Interviewer: The target is the RCK N-terminal domain-containing protein from Candidatus Nanohaloarchaea.

Target sequence: MFETVAIGFATTTLIAHLVEDREQYIFDKIFSQYDLDSEKSYVPNDIENHVILAGYDWKTKDLEKVVDNDVIVADYSLERIQDAEEKDLPHVLADLHSDEAWEKLEVEKASVIVSAIDDSKLVHKIEGLDVEAEKIVLTSDSDEVRDELREMLSEALK

Starting binder: SSSFENYSLEEKKSYIFLVMRAILLHLRERLGIPEKDIPEIVNLMLEEVSDEEIEIMAKAIKEKTREAKEKFLMIMVRALAKVEEKLAQ

The two are predicted to dock like this:
Amino acid sequence: MFETVAIGFATTTLIAHLVEDREQYIFDKIFSQYDLDSEKSYVPNDIENHVILAGYDWKTKDLEKVVDNDVIVADYSLERIQDAEEKDLPHVLADLHSDEAWEKLEVEKASVIVSAIDDSKLVHKIEGLDVEAEKIVLTSDSDEVRDELREMLSEALK
Amino acid sequence: SSSFENYSLEEKKSYIFLVMRAILLHLRERLGIPEKDIPEIVNLMLEEVSDEEIEIMAKAIKEKTREAKEKFLMIMVRALAKVEEKLAQ
């Protein structure tokens, strides 16, 4: 909340950038990267008992290597989804606040949901999901977070 | 054919979320917005966008004409101004 209040001059800055020719190039690129007719997701048929990694960043990368379960990466950042794609992982690019994202993830068949994204609305969304999957939510930026997630995930999969 | 025409209003909002987030992320340092706050700001902006405006923004993502993209960006500006005004209260 405090950090959100700090956007007091954001609108003036956005207006100034909308008229600059160099920004138009970047905006055109963004519009093309989120082309709604292109597939930015891949989920195997009949996936079940899988681990959903909500967020694929420094906290959660390589968690897929310590489990035998299938893993799906979910993120609303294209760059993080591309990282998952480069590692040949199943992935879904979606607004994770939506029910549709979790339907694409086959959440009803998942064993564990791991989330490290510091997004309070997303945390509430995940905690409110009425599913059998265990929910591991840890948004800390501490150096211990990777080890904590690894330990919690290992315990959940016993 | 385009599956987007069959999308519900909520599905359209989800794609608009992704595009708006990407635009704010690009501008974040100049806007003074920490990256971690961007999803919340976009969600608040979407609360200020009417169903008619959602349709205009979704059309812009599909059609990608200069005019449509300009309408998208102007709706963003107005929505951000509304969020800014409400947070200042």

Designer: Every structure and binding effect here is computed, and none is measured.

Interviewer: Is the Y15I/L31E/K69R/V77Y design predicted to bind more strongly than the start?

Designer: No, far more weakly, with no reliable placement on the target. The binder's Leu31 originally meets target Ala10 and Thr13, and its Val77 meets target Leu14 and Ile15. Charge or bulk may suit those largely nonpolar spots poorly, but no substitution is isolated.

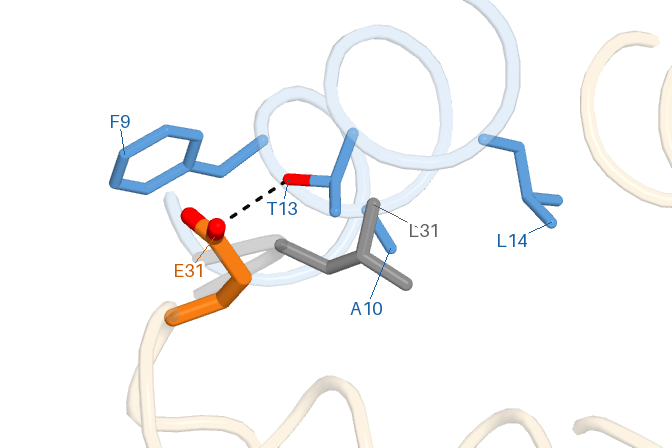
L31E beside target Phe9, Ala10, Thr13 and Leu14, with the old side chain gray, the new orange and target residues blue. Only one of the repeated predictions is pictured each time, with dashes for its possible hydrogen bonds; the text goes by what most predictions agree on, which may be fewer bonds.

Interviewer: What's the predicted verdict on F4M/E11L/F72M/A81Y?

Designer: Strongly unfavorable. Binder residue 4 loosens from target Leu36, and residue 81 leaves target Thr11, though Met72 still reaches target Phe31. Contacts with target Ser77, Asp95 and His97 also go, suggesting a shifted binder.

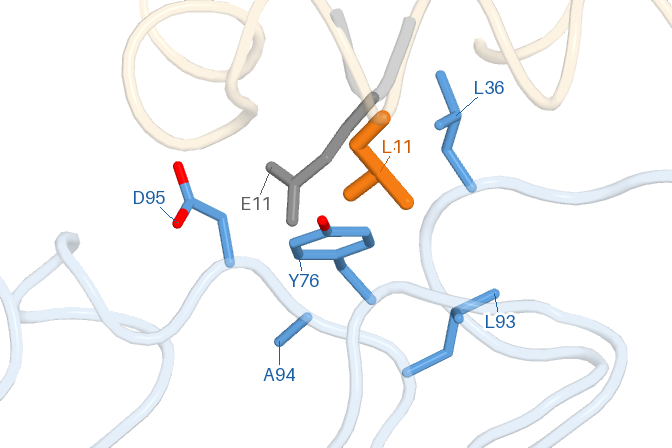
E11L near target Leu36, Tyr76 and Asp95, with the old binder laid onto the new pose.

Interviewer: True or false: H26M/K64Y/K69M/V77Y weakens predicted binding.

Designer: True, greatly, and the pose becomes uncertain. The substitutions remove the binder's His26 hydrogen bond to target Glu23 and its lysine salt bridges to target Asp35 and Asp28. V77Y also recurs, so the cause is unclear.

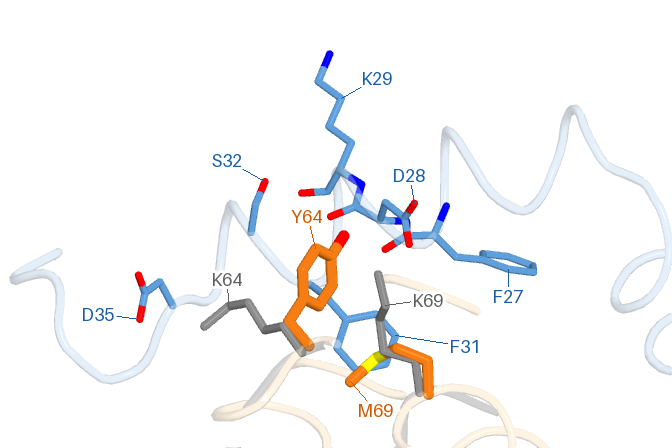
K64Y/K69M near target Asp28, Phe31 and Asp35, with the variant laid onto the earlier pose.

Interviewer: Does L31K/P39W hurt predicted binding?

Designer: Yes, badly, leaving no credible pose. Binder position 31 again takes a charge, while Pro39, which rests against target Tyr76, becomes much larger. Either could disrupt the fit.

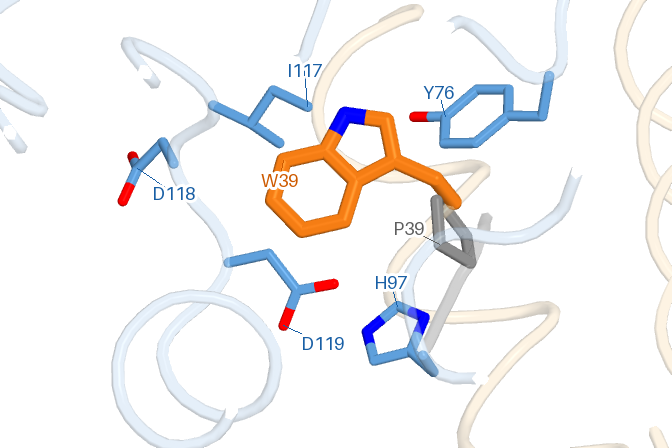
P39W near target Tyr76, His97 and Asp118.

Interviewer: Should the binder bind better or worse after R21N/H26F/R30S/L31V?

Designer: Worse, by prediction. Binder residue 21 lets go of target Tyr76 and Ser77, and residues 26 and 30 lose their hydrogen bond and salt bridge to target Glu23. Val31 keeps leucine's partners, so those losses seem likelier causes.

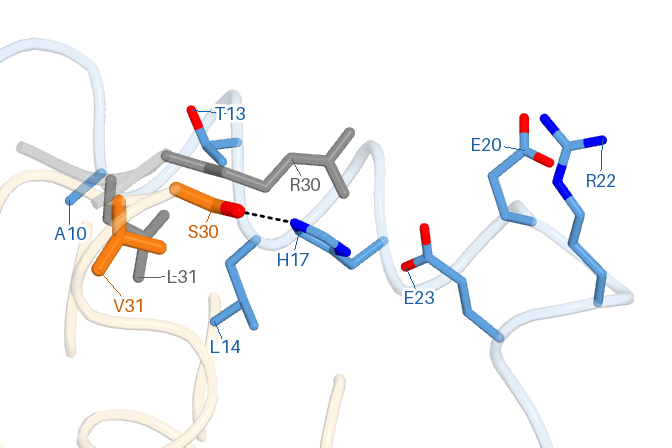
L31V/R30S near target Ala10, Thr13, His17 and Glu23.

Interviewer: Would E11Q/L31I change predicted binding?

Designer: Essentially no, so the start remains the working design. The binder's Gln11 replaces a like-charge pairing with a hydrogen bond to target Glu100, and its Ile31 retains target Ala10 and Thr13. The improved charge pairing brings no evident net gain.

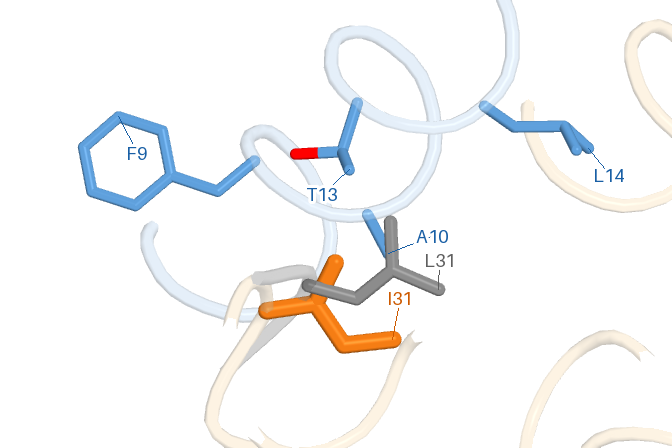
L31I beside target Phe9, Ala10, Thr13 and Leu14.

Interviewer: Is Y7T/E40Q/K69M/F72L predicted to bind more strongly?

Designer: No, far more weakly, and its placement is unresolved. Binder Tyr7 and Glu40 only graze the target beforehand, whereas Lys69 and Phe72 both lie against target Phe31. Losing that aromatic pairing, or Lys69's salt bridge to target Asp28, may matter more.

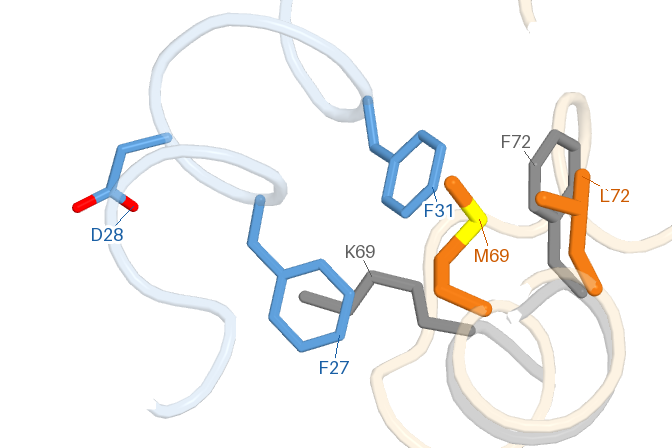
K69M/F72L near target Phe27, Asp28 and Phe31.

Interviewer: What's the modelled verdict on E11Q/L18N/L27I/D37E?

Designer: Very unfavorable, without a dependable pose. The binder's Leu18 sits among target Tyr34, Tyr76 and Ala94, where polar asparagine plausibly fits poorly. Its Leu27, against target His17 and Phe27, also changes shape, so blame stays uncertain.

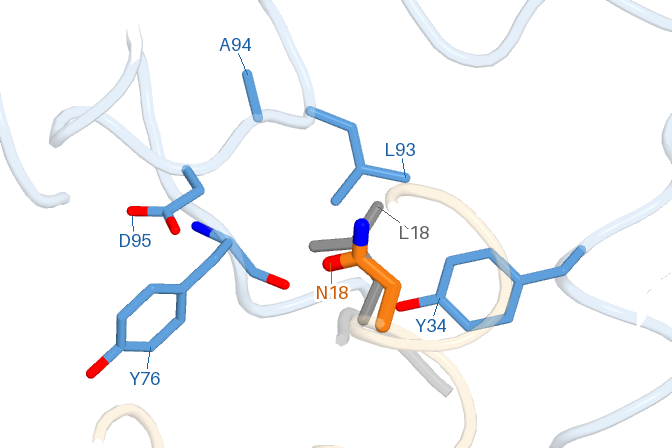
L18N among target Tyr34, Tyr76, Leu93 and Ala94.

Interviewer: True or false: E35D/F72L is expected to weaken binding.

Designer: True, sharply, and no convincing complex emerges. Shortening binder Glu35 may break its salt bridge to target Arg80, while Leu72 offers target Phe31 no ring. Every replacement of binder Phe72 so far accompanies a large drop, though never alone.

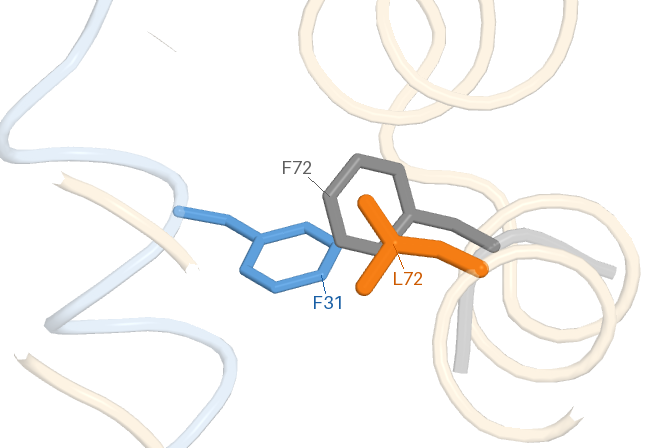
F72L beside target Phe31.

Interviewer: Does S2R/K64Q hurt predicted binding?

Designer: No, it helps, and this becomes the working design. Binder residue 64 trades its salt bridge with target Asp35 for contact with target Phe31 and a hydrogen bond to that residue's backbone. Binder Arg2, like the serine, only brushes target Asp37. Glutamine therefore looks the likelier contributor.

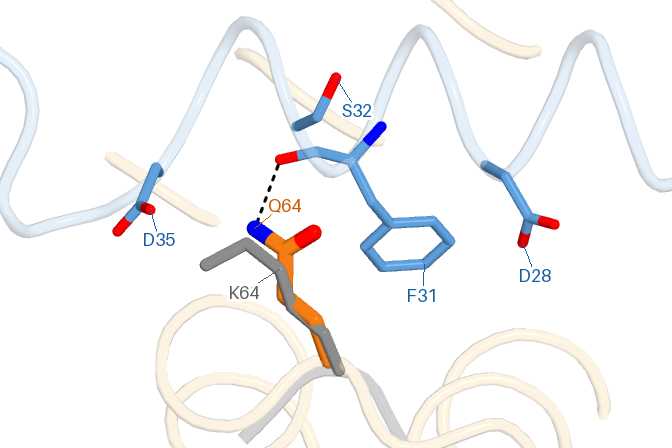
K64Q near target Phe31, Ser32 and Asp35.

Interviewer: Would predicted binding be better or worse after V19S/A22V/E35Q/A58V?

Designer: Much worse, with no trustworthy pose. Binder Val19 and Ala22 fit against the hydrophobic patch of target Ile30, Phe31 and Tyr34. Serine may provide too little nonpolar surface and valine too much bulk. Binder Glu35 also loses its charge.

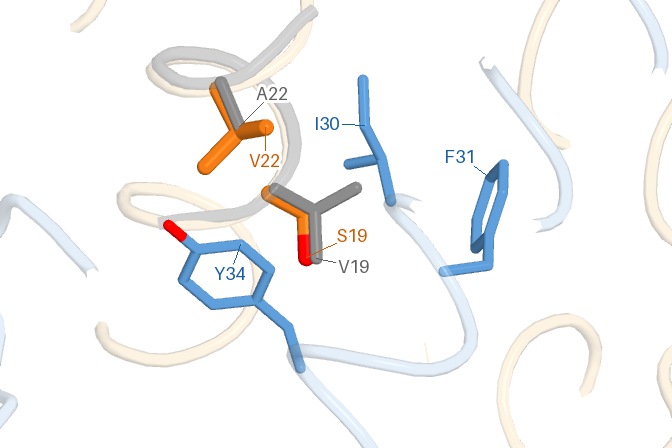
A22V/V19S near target Ile30, Phe31 and Tyr34, with the variant laid onto the earlier pose.

Interviewer: Would S14V/L18P be expected to bind differently from the working design?

Designer: Yes, far more weakly. Binder residue 14 leaves target Asp95, and residue 18 keeps target Tyr34 but loses Tyr76 and Ala94. Proline also lacks the backbone hydrogen a helix needs, so it may distort the binder's first helix.

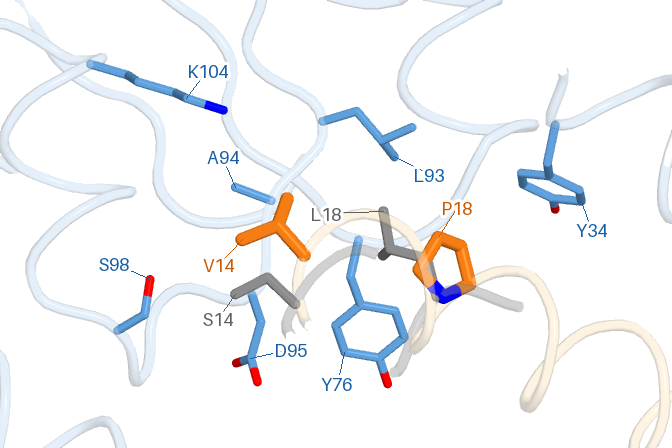
L18P/S14V near target Tyr34, Tyr76, Ala94 and Asp95.

Interviewer: Is S14N/Y15A predicted to bind more strongly?

Designer: Yes, and both substitutions carry forward. The binder's Asn14 reaches target Ala94 and hydrogen-bonds to the backbone of target Asp95, while its Ala15 gives up most contact with target Leu36. Binder Arg21 gains a hydrogen bond to the target's Tyr76 backbone. The salt bridge from binder Glu35 to target Arg80 disappears, so it seems dispensable.

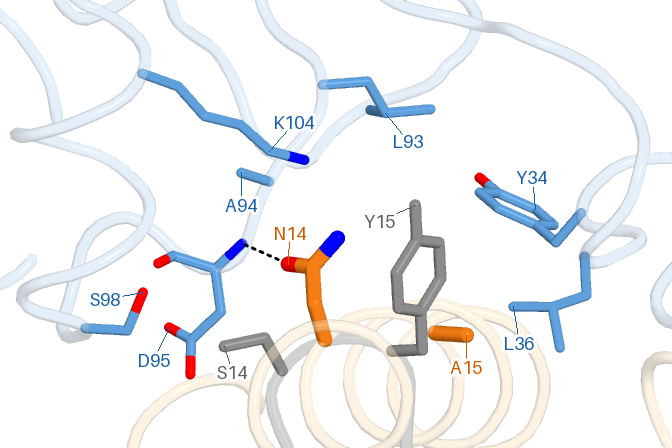
S14N/Y15A near target Leu36, Ala94 and Asp95.

Interviewer: What's the computed verdict on L31M/K62E?

Designer: Heavily unfavorable. The binder's Met31 keeps its neighbors and adds target Leu14. Its Lys62, however, forms a salt bridge with target Asp37, and glutamate replaces that attraction with a like charge. This reversal is the more plausible cause.

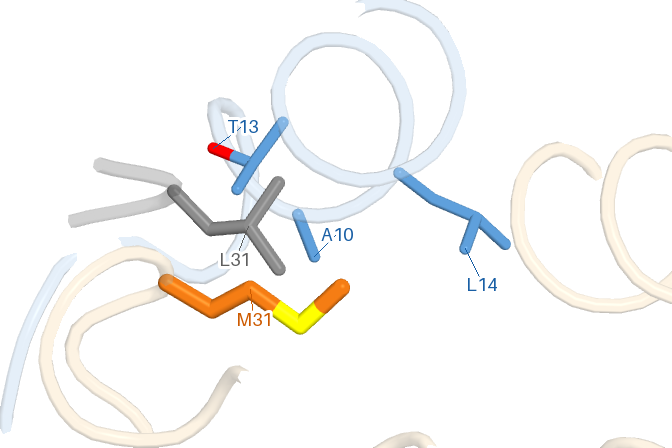
L31M beside target Ala10, Thr13 and Leu14.

Interviewer: True or false: Y7F/L25E/R28S/N43S weakens predicted binding.

Designer: False; it improves, giving a new working design. Binder residue 43 swaps hydrogen bonds with target Asp95 and His97 for one with target Lys121, and binder Glu40 gains a hydrogen bond to that lysine's backbone. Binder Phe7 stays against target Leu36 despite losing tyrosine's hydrogen bonds, while positions 25 and 28 make no lasting contact. The smaller serine may let the second helix settle closer, but credit can't be separated.

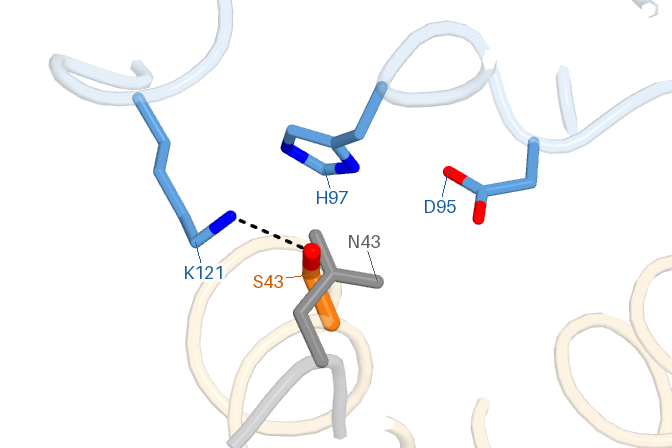
N43S near target Asp95, His97 and Lys121.

Interviewer: Does N14S/V77I hurt predicted binding?

Designer: Yes. Returning binder residue 14 to serine loses the hydrogen bond to the target's Asp95 backbone, which supports a role for asparagine. Binder Ile77 adds contact with target Leu18, but whether that helps or crowds is unclear.

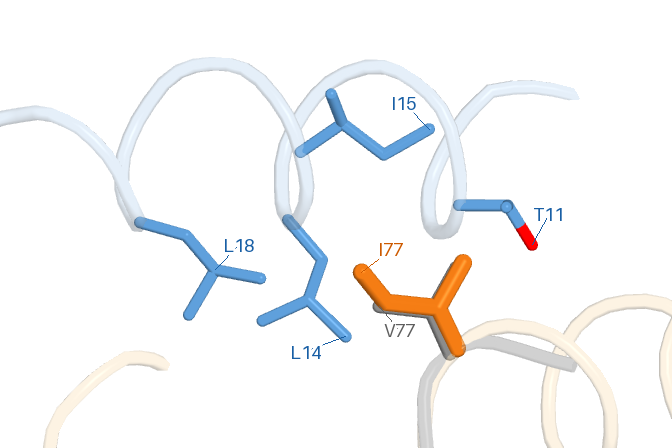
V77I near target Thr11, Leu14, Ile15 and Leu18.

Interviewer: Would E40D/L80F make predicted binding better or worse?

Designer: Worse. The binder's shorter Asp40 gains a hydrogen bond to target His97 but loses its packing with target Phe2 and Asp119. Binder Phe80 extends beyond target Ala10 to Thr11 and Leu14, while binder Leu73 loses target Phe27. The added bulk may displace neighboring contacts.

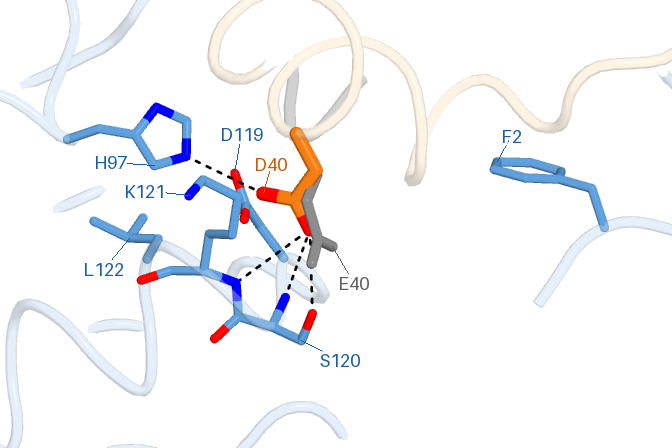
E40D near target Phe2, His97, Asp119, Ser120 and Lys121.

Interviewer: Which design is best overall?

Designer: The one combining S2R/K64Q, S14N/Y15A and Y7F/L25E/R28S/N43S. It is predicted to bind far better than the start, with a confidently modelled interface.

Final binder: SRSFENFSLEEKKNAIFLVMRAILEHLSERLGIPEKDIPEIVSLMLEEVSDEEIEIMAKAIKEQTREAKEKFLMIMVRALAKVEEKLAQ

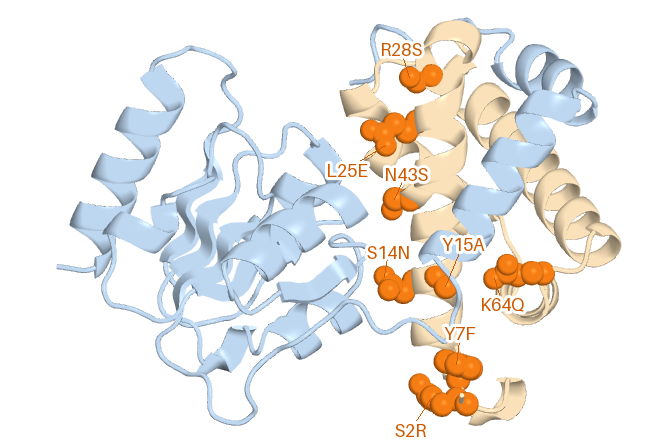
The whole final complex, with the target pale blue, the binder pale orange and side chains that differ from the start as orange spheres.

Interviewer: What does this target want from a binder?

Designer: The predictions favor a well-fitted hydrophobic core. The binder's Phe17, Leu18 and Pro39 meet target Tyr76, while its Val19, Ala22, Ile23 and Phe72 cover the patch around target Ile30, Phe31 and Tyr34. Binder Leu31, Val77 and Leu80 line the target helix from Ala10 to Ile15, with isoleucine tolerated at position 31.

Around that core, they favor binder Asn14 and Gln64 for hydrogen bonds to the target backbone, and Glu40 and Ser43 near target Lys121. They also favor keeping binder Arg30, Lys62 and Lys69 opposite target Glu23, Asp37 and Asp28.

On the binder, they disfavor charge at 31, polar residues or proline at 18, extra bulk at 77 or 80, replacing Phe72, and an acid at 62. Because the substitutions come in groups, each of these preferences remains an inference.